# Side-chain replacements in a nanobody against a PIN domain protein

The target is a PIN domain-containing protein from a Micrarchaeota archaeon: MRKVLLDTNFLLVPYQFKVDIFTQVEELLEQAHAFIVPSGVIRELENLAKGKGKEGAAARFGIKLIRHHNPEKVESSGNVDDWILSYAKETGAIVATNDRKLRVKLKKNNVKVISLLSRSRVGVV

The starting binder is a nanobody: QVQLQESGGGLVQAGGSLRLSCAVSGSIYRILIMDWYRQAPGKQRELVASLSGTGSTIYADSVKGRFTITRDNAKNTVYLQMNSLKPEDTAVYYCHAIVTLPESRYGWYEYWGQGTQVTVSS

The predicted pose of the binder on its target:
Amino acid sequence: MRKVLLDTNFLLVPYQFKVDIFTQVEELLEQAHAFIVPSGVIRELENLAKGKGKEGAAARFGIKLIRHHNPEKVESSGNVDDWILSYAKETGAIVATNDRKLRVKLKKNNVKVISLLSRSRVGVV
Amino acid sequence: QVQLQESGGGLVQAGGSLRLSCAVSGSIYRILIMDWYRQAPGKQRELVASLSGTGSTIYADSVKGRFTITRDNAKNTVYLQMNSLKPEDTAVYYCHAIVTLPESRYGWYEYWGQGTQVTVSS
Repeated sequence: MRKVLLDTNFLLVPYQFKVDIFTQVEELLEQAHAFIVPSGVIRELENLAKGKGKEGAAARFGIKLIRHHNPEKVESSGNVDDWILSYAKETGAIVATNDRKLRVKLKKNNVKVISLLSRSRVGVV
Repeated sequence: QVQLQESGGGLVQAGGSLRLSCAVSGSIYRILIMDWYRQAPGKQRELVASLSGTGSTIYADSVKGRFTITRDNAKNTVYLQMNSLKPEDTAVYYCHAIVTLPESRYGWYEYWGQGTQVTVSS
């Protein structure tokens, strides 16, 4: 079963762009997959959710989606981006992220990346 | 054009029960999430219960075991069964929905009801 790892900034997309990322990723991949959320990403979302304004609202909404979809939670440590790169290299997981710096590192290491391609669509980059 | 219409609020004694209803009308493609929120005077609006299109449910800790969210797909209506009511449950209860529309199936739209008052006397 293919794993799709969700990064913090990707989980902000549903609120920020009014996009159903779970349905779009499911349609994009056309095969059995499971979503993974690292513990570091959850902590980042929880910290953002304390804030006022759009980013805080986006984080609170992302947390609600995580609670509904109940993805597999994986314990992570240290810098979240570094951990994500190491995990994806070791496991072959697809990484869903909009962070350009992380995306460059992932692609250099032959990790498949899903990102927001337009205001309304996600895709493989 | 999408409208949420709440009903079932009122006055009830502590320990009693009420059932709130929220009827969804208008042209929608899919309901992604249906929620109940509440807001007491002087307090922030808080999530009470949430129901996803696939049947997943979430409850606030303060209502777990007492409140149940359900949906009747034939009537396009979501319910909040509230049992063992306490005075601290007194609030305006709001229905909230996230849907997709026929013309924009990859996007989603947020709608709120007008609210219904629930008052629990001791």

The site combines helical residues of the target, including Pro14, Gln24, Glu27, Phe61, Lys64 and His68, with a loop running from Lys18 to Asp20. At the outset, the nanobody's CDR2 gathers around His68, its Asp35 and Tyr37 meet Lys64, and its CDR3 lies against the loop and neighbouring helices. Numbering is sequential along each chain and follows no antibody scheme.

The structures and changes in binding described here are all predictions, not measurements. Each design makes one replacement in the incumbent, the best binder so far, and is compared with it.

1. Changing isoleucine 33 to valine in CDR1 gives a predicted loss. Ile33 only grazes target Lys64, Leu65 and His68, yet with valine the binder cannot be placed reliably. A shorter side chain may fall out of reach of that helix, though such light contacts hardly explain the result. Isoleucine stays.

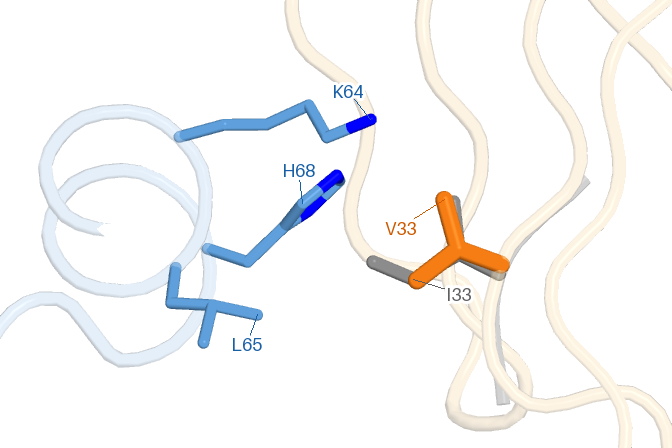
Isoleucine 33 to valine beside target Lys64, Leu65 and His68, with the old side chain gray, the new one orange and target residues blue. The close-ups each come from a single predicted structure, whose polar contacts are dashed; the text follows the consensus of the predictions, so the two can differ.

2. With tryptophan 108 to phenylalanine in CDR3, computed binding is essentially unchanged. The smaller ring gives up a hydrogen bond to the backbone of target Pro14, but still rests against Pro14, Lys18, Val19 and Phe61 and adds Asp20 and Leu65. The main-chain hydrogen bond with target Lys18 survives. Extra packing may offset the missing bond, and the incumbent stands.

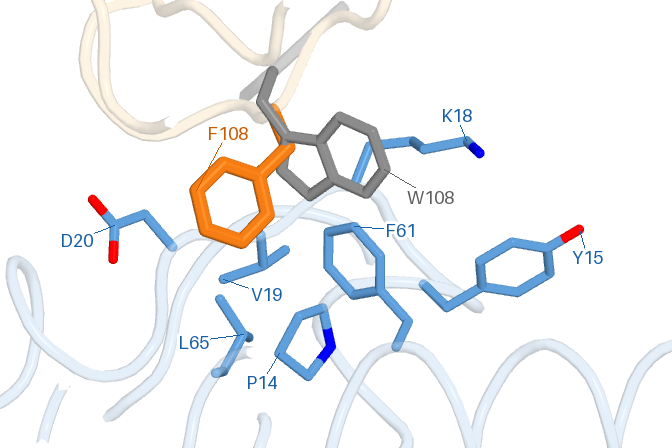
Tryptophan 108 to phenylalanine among target Pro14, Lys18, Val19, Asp20, Phe61 and Leu65.

3. Replacing leucine 32 with asparagine in CDR1 makes computed binding go up. Leucine lies against target Asp20, whereas asparagine only brushes it, and binder Ser56 and Trp108 also lose some contact. A polar amide may be a better neighbour for a carboxylate, but no new interaction accounts for the gain. This design becomes the incumbent.

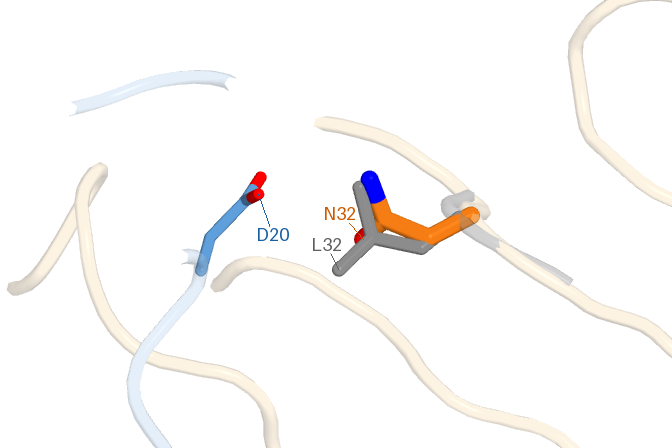
Leucine 32 to asparagine next to target Asp20.

4. For isoleucine 33 to tyrosine, the predicted effect is neutral. The ring settles against target Leu65 and His68, and binder Ser56 and Tyr59 gain hydrogen bonds to that helix. Meanwhile binder Tyr37 loses its bond to target Lys64, and binder Tyr106 its bonds to Asp20 and Glu27. The changes seem to cancel, and Ile33 remains.

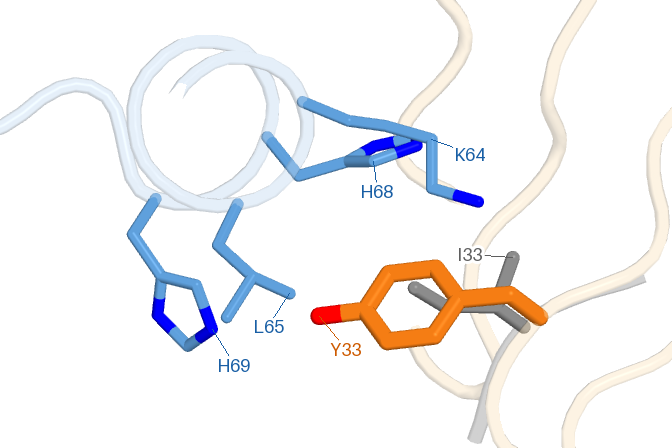
Isoleucine 33 to tyrosine near target Lys64, Leu65 and His68.

5. Serine 56 to leucine, in CDR2, brings a large predicted loss and is dropped. The serine both hydrogen-bonds to target His68 and sits closely against it, while the leucine design has no dependable pose. Removing the hydroxyl and adding bulk probably both disturb this snug polar contact.

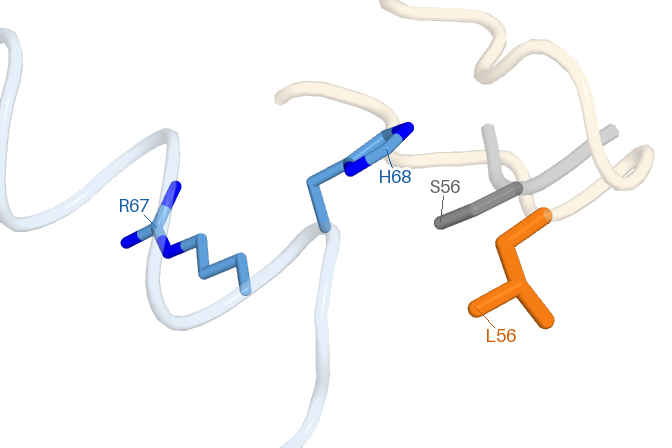
Serine 56 to leucine beside target Arg67 and His68.

6. Exchanging tyrosine 106 for glutamine in CDR3 leaves computed binding about level. Glutamine preserves the main-chain bond with target Asp20, the hydrogen bond to Glu27 and contact with Gln24, but gives up the ring's packing on Glu27 and Arg121. That packing appears to add little. The incumbent is retained.

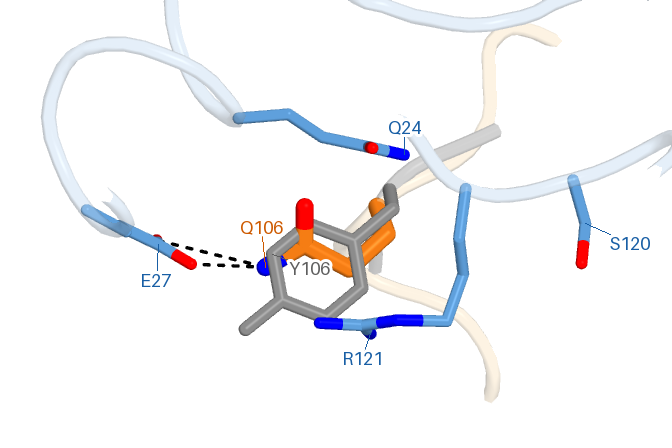
Tyrosine 106 to glutamine near target Gln24, Glu27 and Arg121.

7. The design with serine 50 to histidine in CDR2 is far inferior by the score. Ser50 hydrogen-bonds to target His68, and with histidine no reliable complex emerges. An imidazole can form hydrogen bonds too, but is probably too large to do so in the serine's place. Serine is kept.

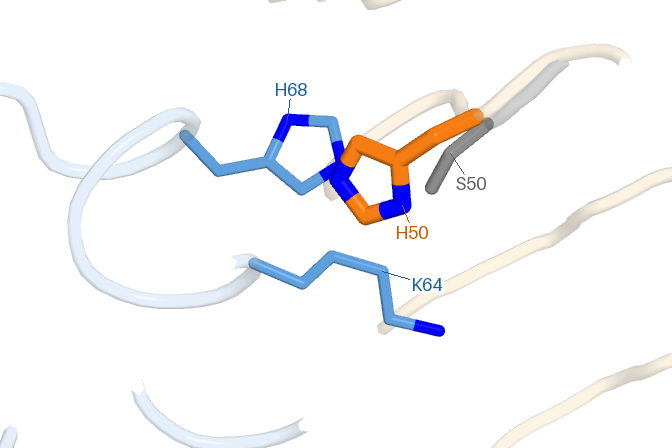
Serine 50 to histidine, laid onto the earlier pose, with target Lys64 and His68.

8. Taking serine 50 to arginine sends computed binding sharply down. The bond to target His68 again gives way to an uncertain pose. Arginine is long and would bring positive charge near target Lys64, either of which could disrupt the fit. The incumbent is unchanged.

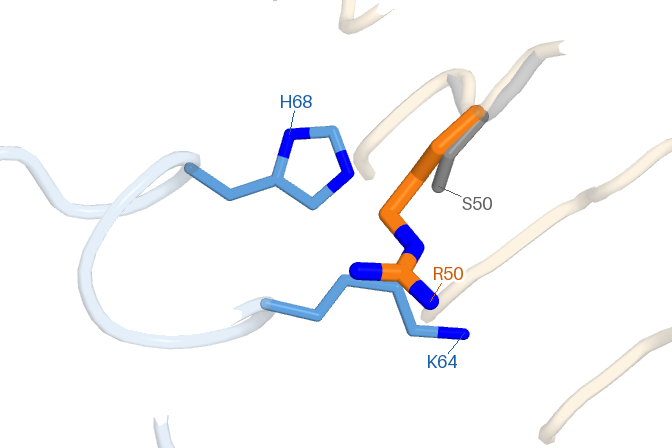
Serine 50 to arginine, laid onto the earlier pose, with target Lys64 and His68.

9. Tryptophan 108 to histidine produces no clear predicted change. Histidine keeps the incumbent's hydrogen bonds with target Lys18 and Asp20 and still touches Leu65, but withdraws from Pro14, Val19 and Phe61. Binder Glu110 now rests on target Phe61, perhaps compensating. Trp108 is carried forward.

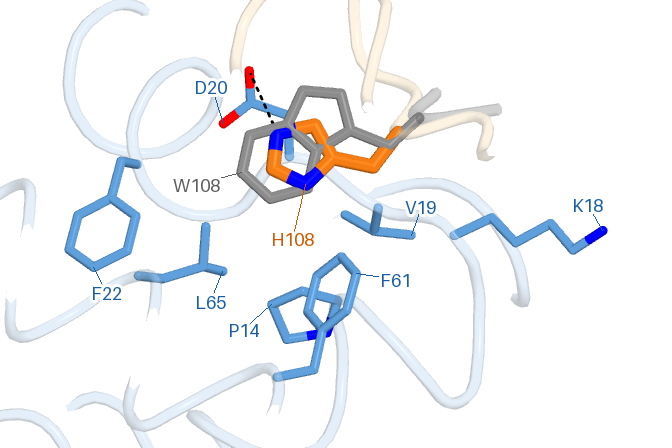
Tryptophan 108 to histidine among target Pro14, Lys18, Val19, Asp20, Phe61 and Leu65.

10. The predicted effect of tyrosine 109 to aspartate, in CDR3, is positive. Tyrosine makes no lasting contact with the target, and aspartate just reaches target Lys18. Charge attraction could help, as could removing an idle aromatic ring, but this faint contact settles neither explanation. This design is the new incumbent.

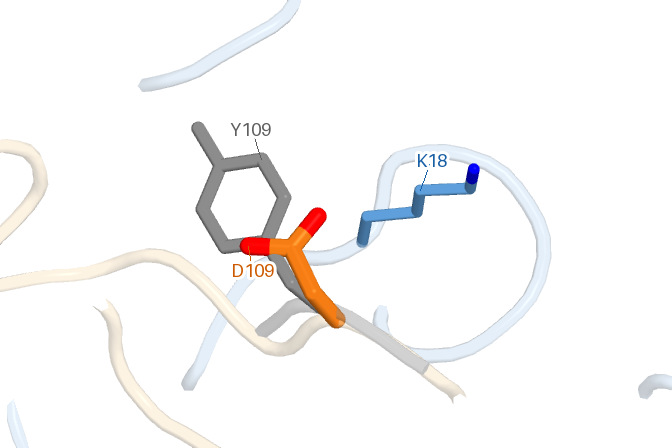
Tyrosine 109 to aspartate near target Lys18.

11. Changing serine 50 to glycine causes a large predicted loss, so it is discarded. Glycine scarcely touches target His68 and cannot supply the serine's hydrogen bond. Binder Ser56 also loses a hydrogen bond and its packing there, and small packing gains elsewhere do not compensate. Since both larger and smaller residues lose, position 50 seems to need a short side chain with a well-placed hydroxyl.

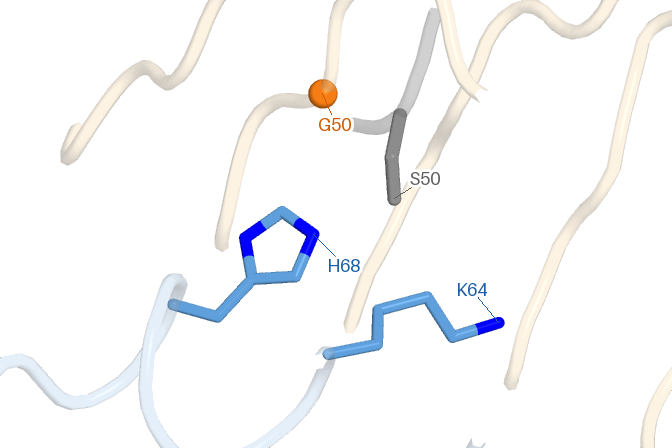
Serine 50 to glycine beside target Lys64 and His68.

12. With aspartate 35 to tryptophan in CDR1, computed binding falls steeply. Asp35 forms a salt bridge with target Lys64, whereas the tryptophan design finds no trustworthy placement. The replacement removes the lysine's counter-charge and adds a bulky ring, and either could be responsible. Aspartate stays.

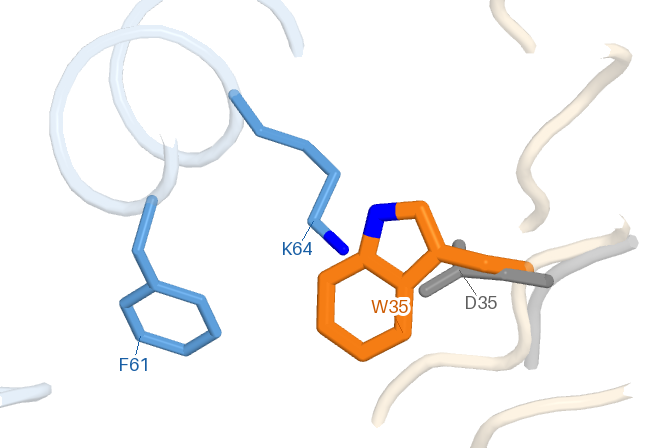
Aspartate 35 to tryptophan, laid onto the earlier pose, with target Phe61 and Lys64.

13. Aspartate 109 to threonine is on a par with the incumbent by the score. The faint contact with target Lys18 disappears, and binder Glu110 forms a salt bridge with that lysine. Negative charge at 109 therefore looks dispensable, and the earlier gain may owe more to losing tyrosine. Asp109 is retained.

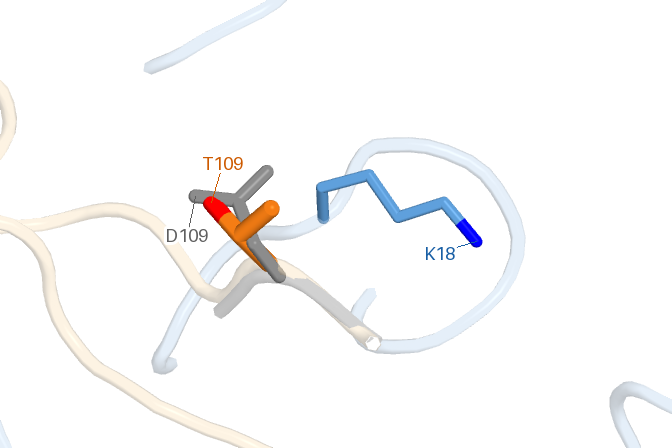
Aspartate 109 to threonine near target Lys18.

14. Replacing tyrosine 106 with leucine leaves computed binding much as it is. Leucine keeps the main-chain bond with target Asp20 and adds a backbone hydrogen bond involving Gln24, but loses Thr23, Glu27 and Arg121. The salt bridge from binder Arg105 to target Glu27 also goes. As with glutamine, the side chain's identity seems to matter little, and tyrosine remains.

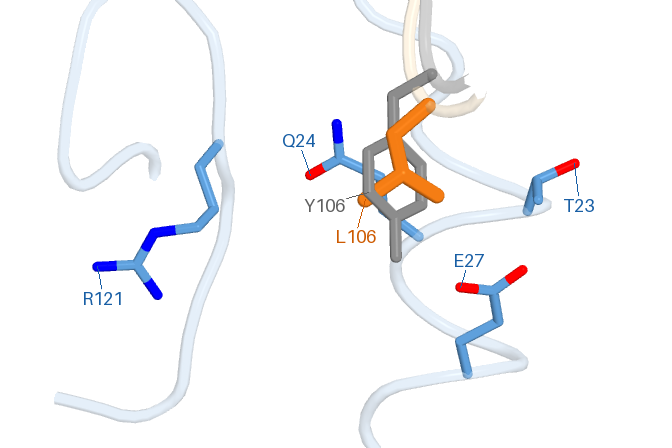
Tyrosine 106 to leucine near target Thr23, Gln24, Glu27 and Arg121.

15. Tryptophan 108 to phenylalanine, now alongside Asn32 and Asp109, yields a predicted gain. The ring loses a hydrogen bond to target Asp20 but keeps the tryptophan's packing and extends it to Lys18. Binder Ile33 and Ser56 gain contacts with target His68, and binder Glu110 with Phe61. The smaller ring may let the whole face seat better, but because it is neutral in design 2, the benefit appears to depend on the surrounding sequence. This becomes the incumbent.

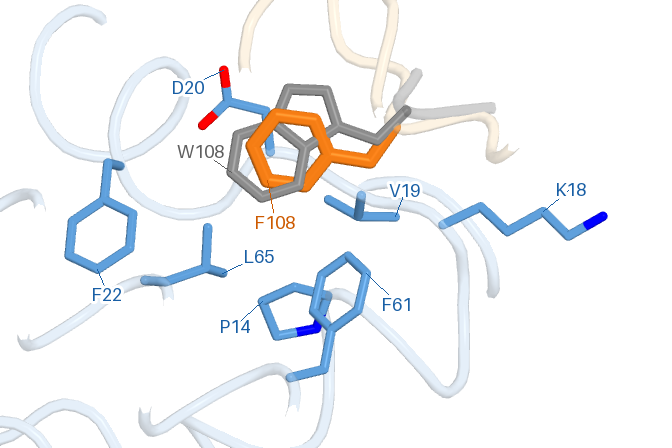
Tryptophan 108 to phenylalanine among target Pro14, Lys18, Val19, Asp20, Phe61 and Leu65.

16. For glycine 107 to isoleucine in CDR3, the predicted effect is strongly negative. Glycine only skims target Lys18, while isoleucine presses against Lys18 and Ser120. However, binder Ile33 and Asp35 stop packing on target Lys64, and binder Glu110 leaves Phe61. The branched side chain may distort the loop or lever the binder away from that helix. Glycine is kept.

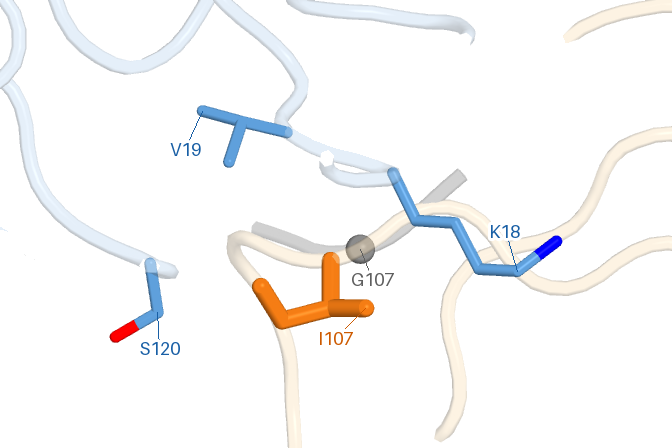
Glycine 107 to isoleucine near target Lys18, Val19 and Ser120.

17. Computed binding goes down with glycine 107 to arginine. In place of glycine's slight contact, a positive charge sits close to target Lys18. Binder Ile33 again loses target Lys64, and binder Ser56 loses a backbone bond to His68. Repulsion may contribute, but uncharged isoleucine also loses, pointing to a need for glycine's small size or flexibility. The incumbent holds.

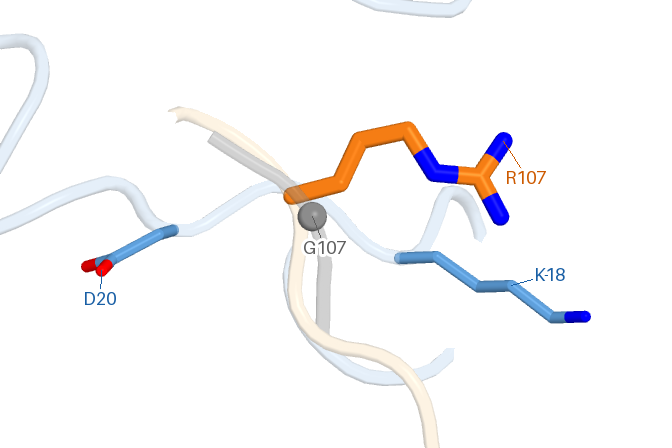
Glycine 107 to arginine near target Lys18 and Asp20.

18. Glutamate 110 to arginine, in CDR3, gives a large predicted loss and is not adopted. Glu110 lies against target Phe61, while the arginine design has no well-defined pose. Design 13 shows that this position can reach target Lys18, so reversing its charge plausibly introduces repulsion.

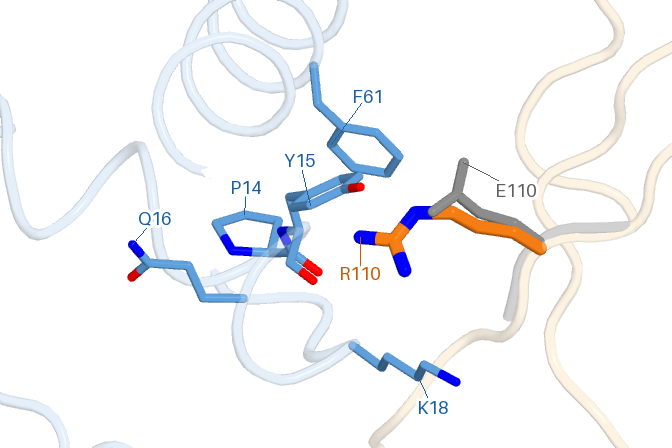
Glutamate 110 to arginine, laid onto the earlier pose, with target Pro14, Tyr15, Lys18 and Phe61.

The best binder overall is design 15, which carries leucine 32 to asparagine, tyrosine 109 to aspartate and tryptophan 108 to phenylalanine. It shows a large predicted gain over the start, and its interface is modelled with confidence.

Its sequence is: QVQLQESGGGLVQAGGSLRLSCAVSGSIYRINIMDWYRQAPGKQRELVASLSGTGSTIYADSVKGRFTITRDNAKNTVYLQMNSLKPEDTAVYYCHAIVTLPESRYGFDEYWGQGTQVTVSS

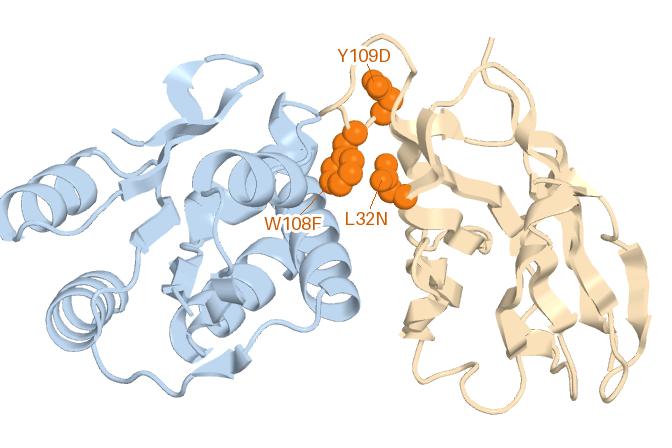
The final complex, with the target pale blue, the binder pale orange and side chains that differ from the start as orange spheres.

Against this target, the predictions favor small hydrogen-bonding serines at binder positions 50 and 56 around target His68, and an aspartate at 35 paired with target Lys64. At binder position 108 they favor a ring that covers target Pro14, Val19, Phe61 and Leu65 while the main chain bonds to Lys18, with phenylalanine best in the final sequence. Near target Lys18 they favor glycine at 107 and glutamate at 110.

At the binder's edges, polar residues at 32 and 109 fare better than the original leucine and tyrosine, while 106 accepts quite different side chains. The changes to avoid are bulk at 35, 50, 56 or 107, removal of the hydroxyl at 50, shortening Ile33 to valine, and added positive charge near target Lys18 or Lys64.